Designing a minibinder for a Pseudoalteromonas antitoxin-domain protein

A proline, set between a phenylalanine and the cysteine that ends the chain, marks the binding site on this target, an antitoxin Xre/MbcA/ParS-like toxin-binding domain-containing protein from Pseudoalteromonas. All structures and outcomes here come from computation, with none measured by experiment.

The target sequence: MSQEQDAWEKFLSLCQKGFISCTFSDELTEVCGGDANVASVVYYHNKDNALKWMRSKVPALKDKTPAFCARSDMPLLKTVLMSFPC

The starting binder, a helical protein of 92 residues: MVEKILKKAEKVLESNYNEETKEMYREIYGSDKSDKEIKRIYRMKSLNMVEDLRLVLEKAEKKGAKSKEELLKYAMENYGMIDEDMKKKILQ

Structure prediction before any mutation:
Amino acid sequence: MSQEQDAWEKFLSLCQKGFISCTFSDELTEVCGGDANVASVVYYHNKDNALKWMRSKVPALKDKTPAFCARSDMPLLKTVLMSFPC
Amino acid sequence: MVEKILKKAEKVLESNYNEETKEMYREIYGSDKSDKEIKRIYRMKSLNMVEDLRLVLEKAEKKGAKSKEELLKYAMENYGMIDEDMKKKILQ
């Protein structure tokens, strides 16, 4: 169990509280590959822009979309989500 | 034009560092970390966001955006982490 996984889990508990307010949580979860935990983190950073961010080319993701990474490189997506300020 | 937006974005992110954010970071990254260490972590993450924003804004310039408003519109459409509140603060 790495310190990175521990930080992810602690940040996740915070994001899950805010995700209760997300009115499009089912759609965001689906775009995140069915991972509601990842969806809660995406929502925390992006709020109402979460679906747009998931469909945008992101430089930190090597110009891939987060939606593509959710299907093909979830570790990279999680690393990048943890790399931004809260 | 891009550098002015980025300098303002840095200031906005720095202003978001308060006691609440510090204690949240201490909970996430370790209760044993000093205030200085926690601030260093926050600054590193802020710089990561600014660098992503730089790359997005440089693409907007190459596509012909010529004003702060056009650059920020492109960033909001193509990056996602710039919301209306941050846009307003950058444009102030």
């Amino acid at each position: 169990m790495s310190q990175e996984q521990d930080a992810w889990e602690k940040f996740l508990s915070l994001c899950q509280k805010g995700f209760i307010s997300c009115t499009f949580s089912d759609e965001l979860t689906e775009v995140c590959g069915g991972d509601a935990n990842v969806a809660s983190v995406v929502y925390y950073h992006n709020k109402d822009n979460a679906l747009k961010w998931m469909r945008s080319k992101v430089p930190a993701l090597k110009d891939k979309t987060p939606a593509f990474c959710a299907r093909s490189d979830m570790p990279l997506l999680k690393t990048v989500l943890m790399s931004f300020p809260c | 034009m891009v550098e002015k937006i980025l300098k303002k974005a840095e200031k906005v992110l720095e202003s978001n560092y308060n006691e609440e954010t510090k204690e949240m970071y201490r909970e996430i990254y370790g209760s044993d970390k000093s205030d200085k260490e926690i601030k260093r972590i926050y600054r590193m993450k802020s710089l990561n966001m600014v660098e992503d924003l730089r790359l997005v804004l440089e693409k907007a310039e190459k596509k012909g955006a010529k004003s702060k408003e056009e650059l920020l519109k492109y960033a909001m459409e193509n990056y996602g982490m710039i919301d209306e509140d941050m846009k307003k603060k950058i444009l102030q």

The binder's third helix runs across the target's tail, M82 to C86, and on to a target loop bearing P59, A60 and D63. Its second helix meets the target's C86 and the helical residues A7, F11 and L14. Each variant is built from the current lead, initially the starting binder, and compared with it.

The binder's K59, on the third helix, forms a salt bridge with the target's D63. Might K59R make for a weaker binder? It is predicted to be stronger, in fact, and becomes the current lead. Arginine keeps the bridge, perhaps with better geometry from its broad charged tip, and the binder's Y79 now rests against the target's W53.

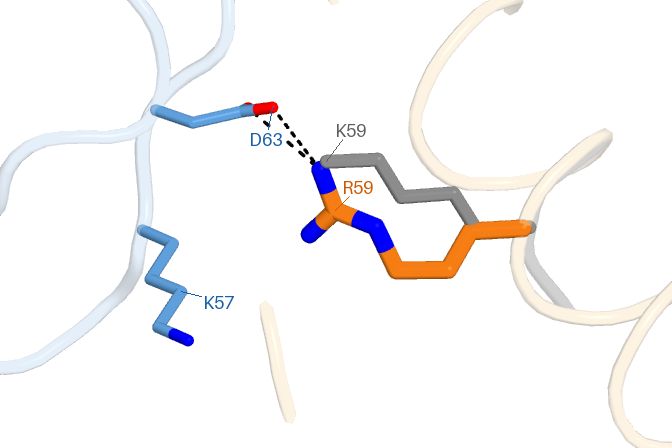
K59R near the target's K57 and D63, with the old side chain gray, the new one orange and target residues blue. In every panel, a dashed line is a polar contact in that particular model; only those that persist from model to model count as bonds in the text.

On the same helix, M49 lies against the target's P85 and L55 against its P59, while the fourth helix's N78 makes a backbone hydrogen bond to the target's S56. Do M49R, L55R and N78G together affect binding? They seem to: predicted binding weakens greatly, and no reliable bound arrangement emerges. Charges may sit badly on the nonpolar prolines, and glycine may loosen its helix, but no single mutation can be blamed.

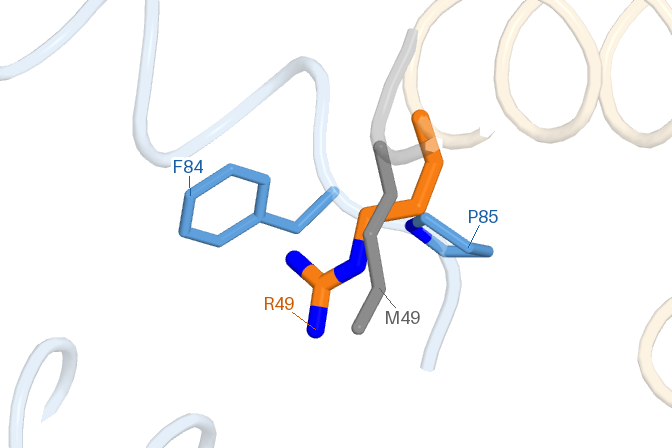
M49R beside the target's F84 and P85.

The binder's D52, midway along the third helix, touches the target's P59, A60 and F84 and hydrogen-bonds to the A60 backbone. Is D52T likely to harm binding? Yes, severely, by prediction. The binder has no dependable placement, possibly because short, branched threonine cannot replace the carboxylate as a partner for that backbone.

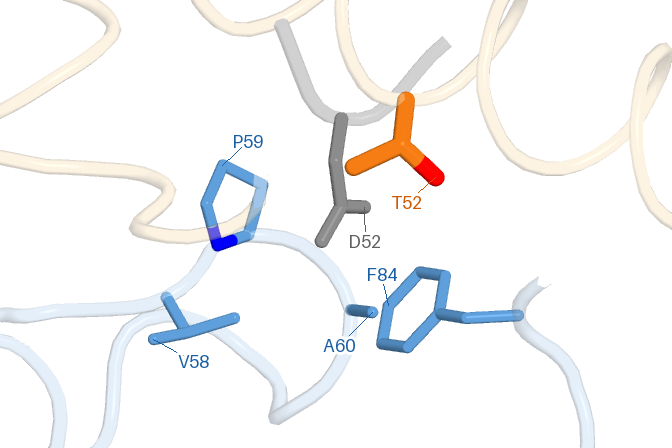
D52T among the target's V58, P59, A60 and F84.

Would D52A, changing that same partner of the target's A60, bind less or more avidly than the current lead? Far less avidly, the calculation says. Alanine still reaches the target's F84 but loses P59 and A60. Its methyl group cannot hydrogen-bond, which suggests that the link to the target's loop matters.

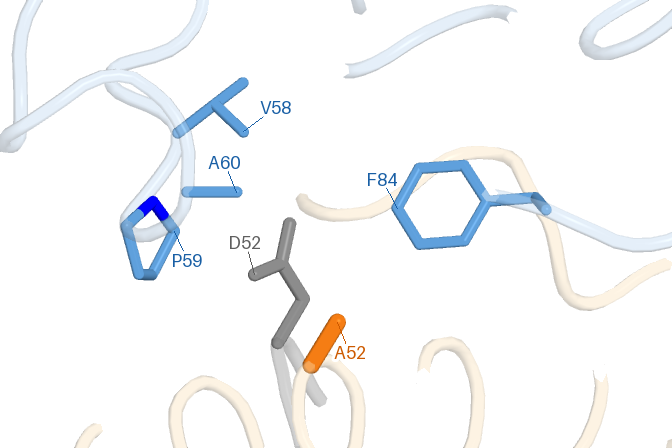
D52A with the target's V58, P59, A60 and F84.

One helical turn away, the binder's N48 hydrogen-bonds to the backbone of the target's S83. What happens with N48H? Predicted binding gets much weaker. Histidine only grazes S83, and the binder's D52 loses its A60 hydrogen bond and its contact with P59 and F84. The bulkier ring probably fits poorly where the amide sat, unsettling its neighbor too.

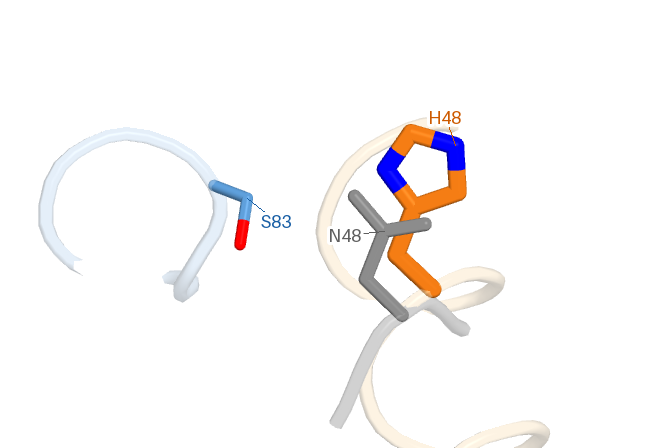
N48H next to the target's S83.

On the binder's second helix, Y25 touches the target's C86 and hydrogen-bonds to its backbone, and Y29 covers the target's A7 and M82. On the third, V56 meets the target's P59. Do Y25M, Y29R and V56I together weaken binding? Yes, the modelled binding is far weaker, and the binder sits differently. M25 lies on the target's P85, R29 hydrogen-bonds to its N46 and H45 backbone and touches F84, and I56 brushes its L14. Losing both tyrosines may undo the original seating, though the mutations' effects cannot be separated.

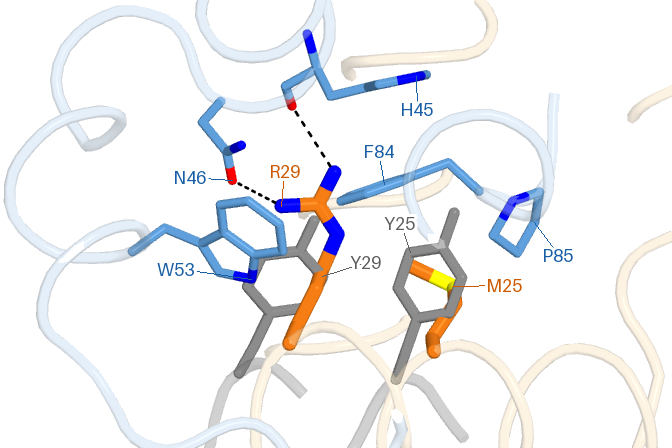
Y29R and Y25M near the target's H45, N46, W53, F84 and P85, with the old binder laid onto the new pose.

Does D52E, replacing the aspartate that joins the target's P59, A60 and F84, affect binding? It seems to: predicted binding improves, and this becomes the current lead. Glutamate preserves those contacts, including the A60 hydrogen bond. The binder's I28 gains the target's K10, N48 gains F84, and R59 bonds to the K57 backbone, although Y42 leaves P85 and backbone bonds from the binder's M76 and N78 disappear. The position apparently wants a carboxylate, and extra reach may let the helix settle more comfortably.

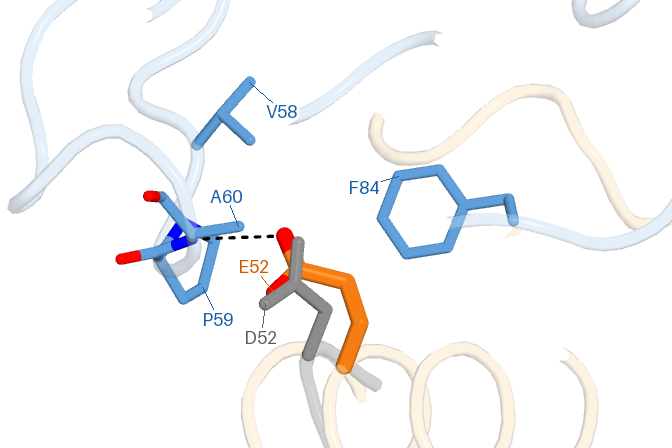
D52E with the target's V58, P59, A60 and F84.

Is M49F, at the binder methionine resting on the target's P85, likely to be harmful? No, it is predicted to be about neutral, and is not kept. Phenylalanine covers the same proline, while the binder's I28 slips off the target's K10. Either nonpolar side chain seems adequate here.

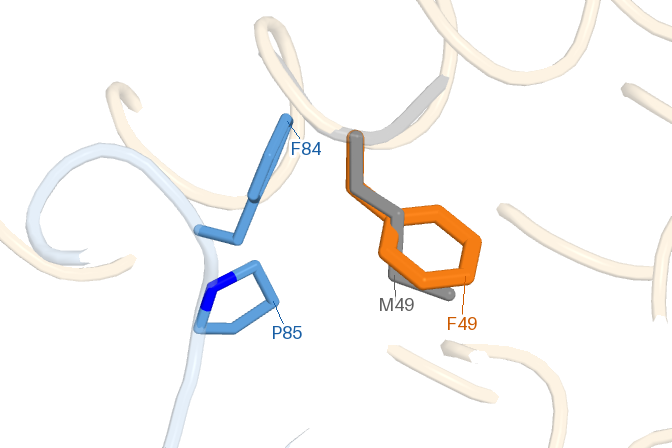
M49F beside the target's F84 and P85.

The binder's I28, on the second helix, nestles against the target's A7, K10 and F11. Would I28V bind less or more avidly? Less avidly, by prediction. Valine retains A7 and F11 but misses K10. Since M49F sheds that contact harmlessly, the likelier cause is that the smaller side chain fills this largely nonpolar patch less well.

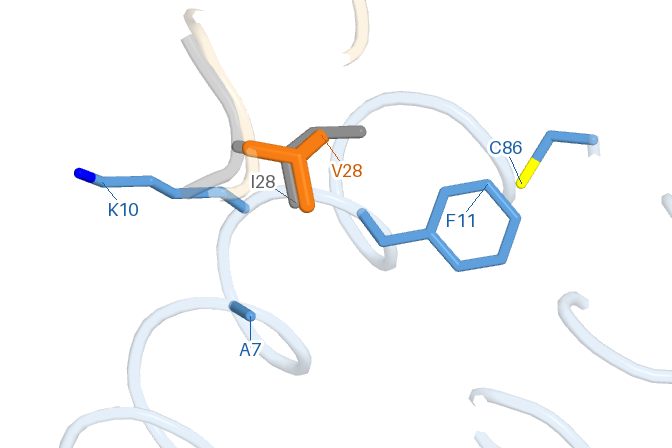
I28V facing the target's A7, K10, F11 and C86.

Nearby, the binder's M24 leans on the target's L14 and C86. What happens with M24T? Nothing much: computed binding is roughly unchanged, and the current lead stays. Threonine only skims L14, and the binder's I28 again lets go of the target's K10. The methionine's packing apparently contributes little.

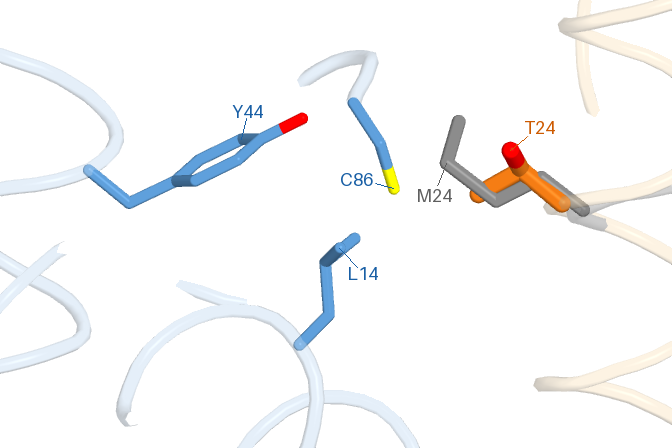
M24T near the target's L14, Y44 and C86.

The binder's R59 pairs with the target's D63 and hydrogen-bonds to its K57 backbone. Might R59Y give a weaker binder? Yes, weaker in the prediction. Tyrosine finds no lasting partner, and the binder's I28 and N78 lose their links to the target's K10 and S56. Since both lysine and arginine form the salt bridge, the missing positive charge is the likely cause.

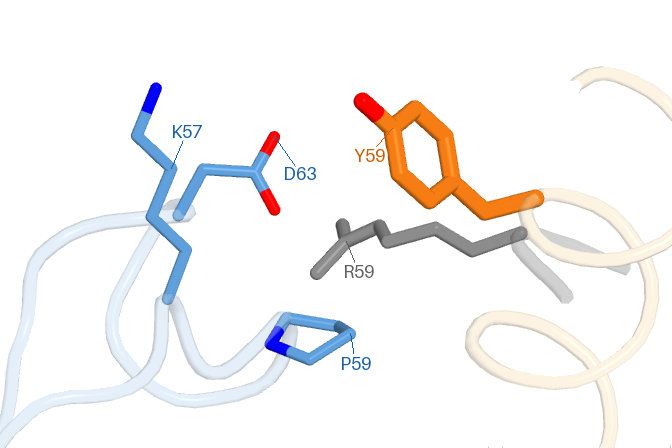
R59Y with the target's K57, P59 and D63.

The binder's I5, on the first helix, has no regular target contact. Its K45 hydrogen-bonds to the target's M82 backbone and lies along S83, F84 and P85, and its M49 touches P85. Do I5V, K45N and M49F together affect binding? They seem to: predicted binding improves, and all three enter the current lead. V5 stays clear of the target, F49 covers P85, and N45 keeps the lysine's packing while bonding to the S83 backbone instead. The binder's Y42 also regains P85, among other shifts. A compact amide may suit the tail's exposed backbone, but although M49F alone is neutral, the credit cannot be assigned to one mutation.

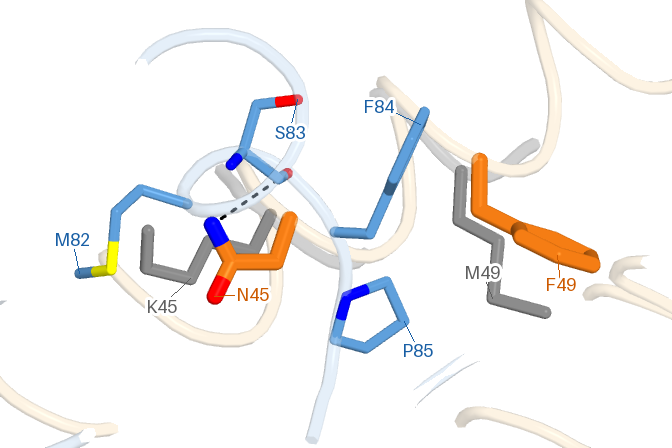
K45N and M49F along the target's M82, S83, F84 and P85.

In a binder loop, Y79 rests on the target's W53 and V58. Is Y79K likely to hurt binding? Yes, it is expected to be very harmful. No trustworthy complex is found, perhaps because a positive charge is unwelcome beside these nonpolar residues and the target's nearby lysines.

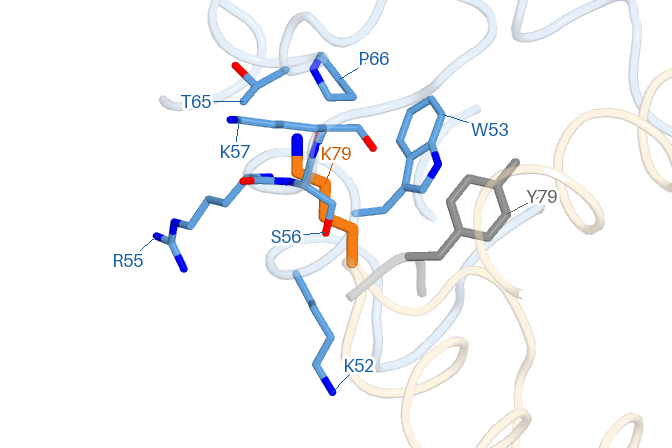
Y79K near the target's K52, W53, S56 and K57, with the variant laid onto the earlier design's pose.

The binder's L13, on the first helix, just brushes the target's P85. On the second, Y25 holds the target's C86 and E27 grazes its K10. Would L13I, Y25M and E27P together bind less or more avidly? Much less avidly, as modelled, with no convincing placement. Proline tends to break helices and methionine lacks tyrosine's hydroxyl, so either could contribute, but this variant isolates neither.

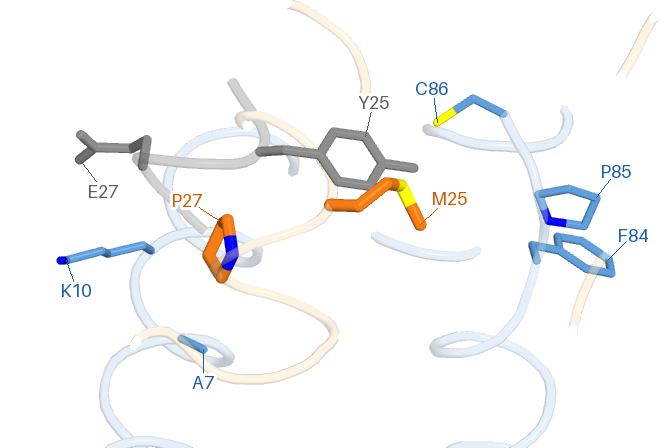
Y25M and E27P with the target's A7, K10, F84, P85 and C86.

What happens if Y79M replaces the binder's loop tyrosine on the target's W53 and V58? Predicted binding improves, and the variant becomes the current lead. Methionine makes no consistent target contact. The binder's L13 settles onto the target's P85, while N48 loses F84 and N78 its backbone bond to S56. These contacts do not explain the gain, though the ring is evidently dispensable.

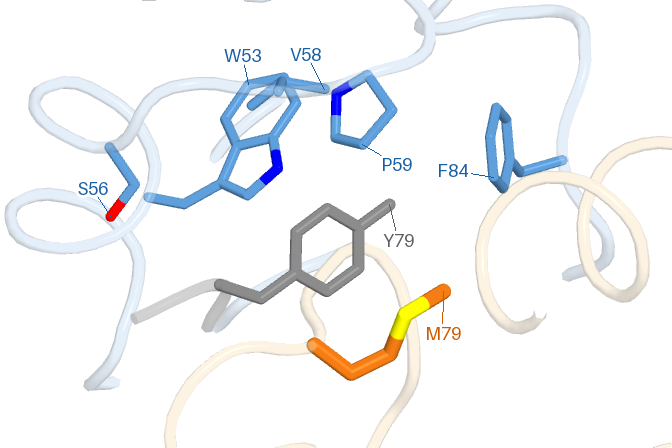
Y79M near the target's W53, S56, V58, P59 and F84.

Might Y25T, at the binder tyrosine that touches and hydrogen-bonds to the target's C86, weaken binding? Yes, predicted binding is weaker. Threonine hardly reaches C86. The binder's Y29 gains a hydrogen bond to the target's M82 backbone, but L13 loses P85, I28 loses A7, and N45 loses its S83 hydrogen bond. A hydroxyl apparently does little here without tyrosine's reach and ring.

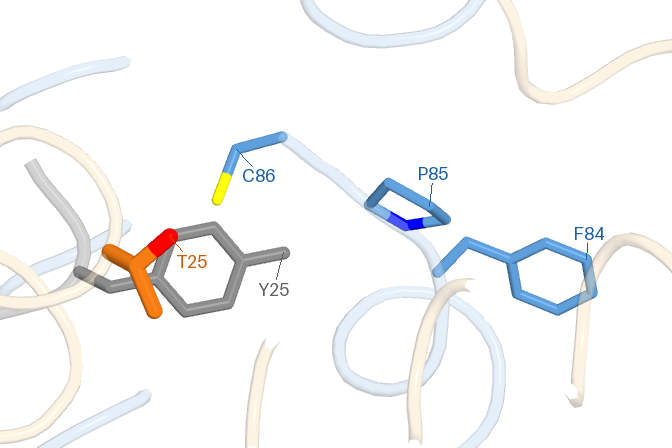
Y25T beside the target's F84, P85 and C86.

The best design overall carries I5V, K45N, M49F, D52E, K59R and Y79M. Its interface is modelled with confidence, and it is predicted to bind far better than the starting binder.

Its sequence: MVEKVLKKAEKVLESNYNEETKEMYREIYGSDKSDKEIKRIYRMNSLNFVEELRLVLERAEKKGAKSKEELLKYAMENMGMIDEDMKKKILQ

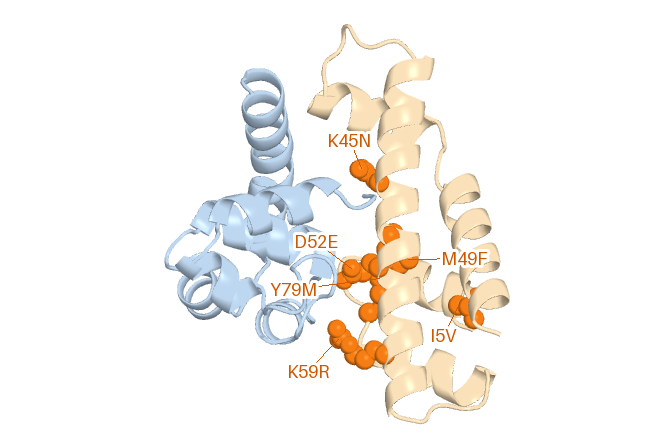
The whole final complex, with the target pale blue, the binder pale orange and side chains that differ from the start as orange spheres.

What does this target want from a binder? The predictions favor a third helix that hydrogen-bonds to exposed target backbone. Binder position 52 needs a carboxylate for the target's A60, preferably glutamate, and position 48 does best with asparagine against S83. Position 59 wants a positive charge for the target's D63, preferably arginine. Methionine or phenylalanine at 49 covers the target's P85, and asparagine at 45 is supported only in combination. On the second helix, the predictions favor tyrosine at 25 for the target's C86 and isoleucine at 28 for A7 and F11, while 24 tolerates threonine. At loop position 79, methionine is preferred to tyrosine.

The predictions argue against threonine or alanine at binder position 52, histidine at 48, tyrosine at 59, lysine at 79, and smaller side chains at 25 and 28. Arginines facing the target's prolines or replacing the binder's Y29, and proline within the second helix, also look risky, though they appear only alongside other mutations.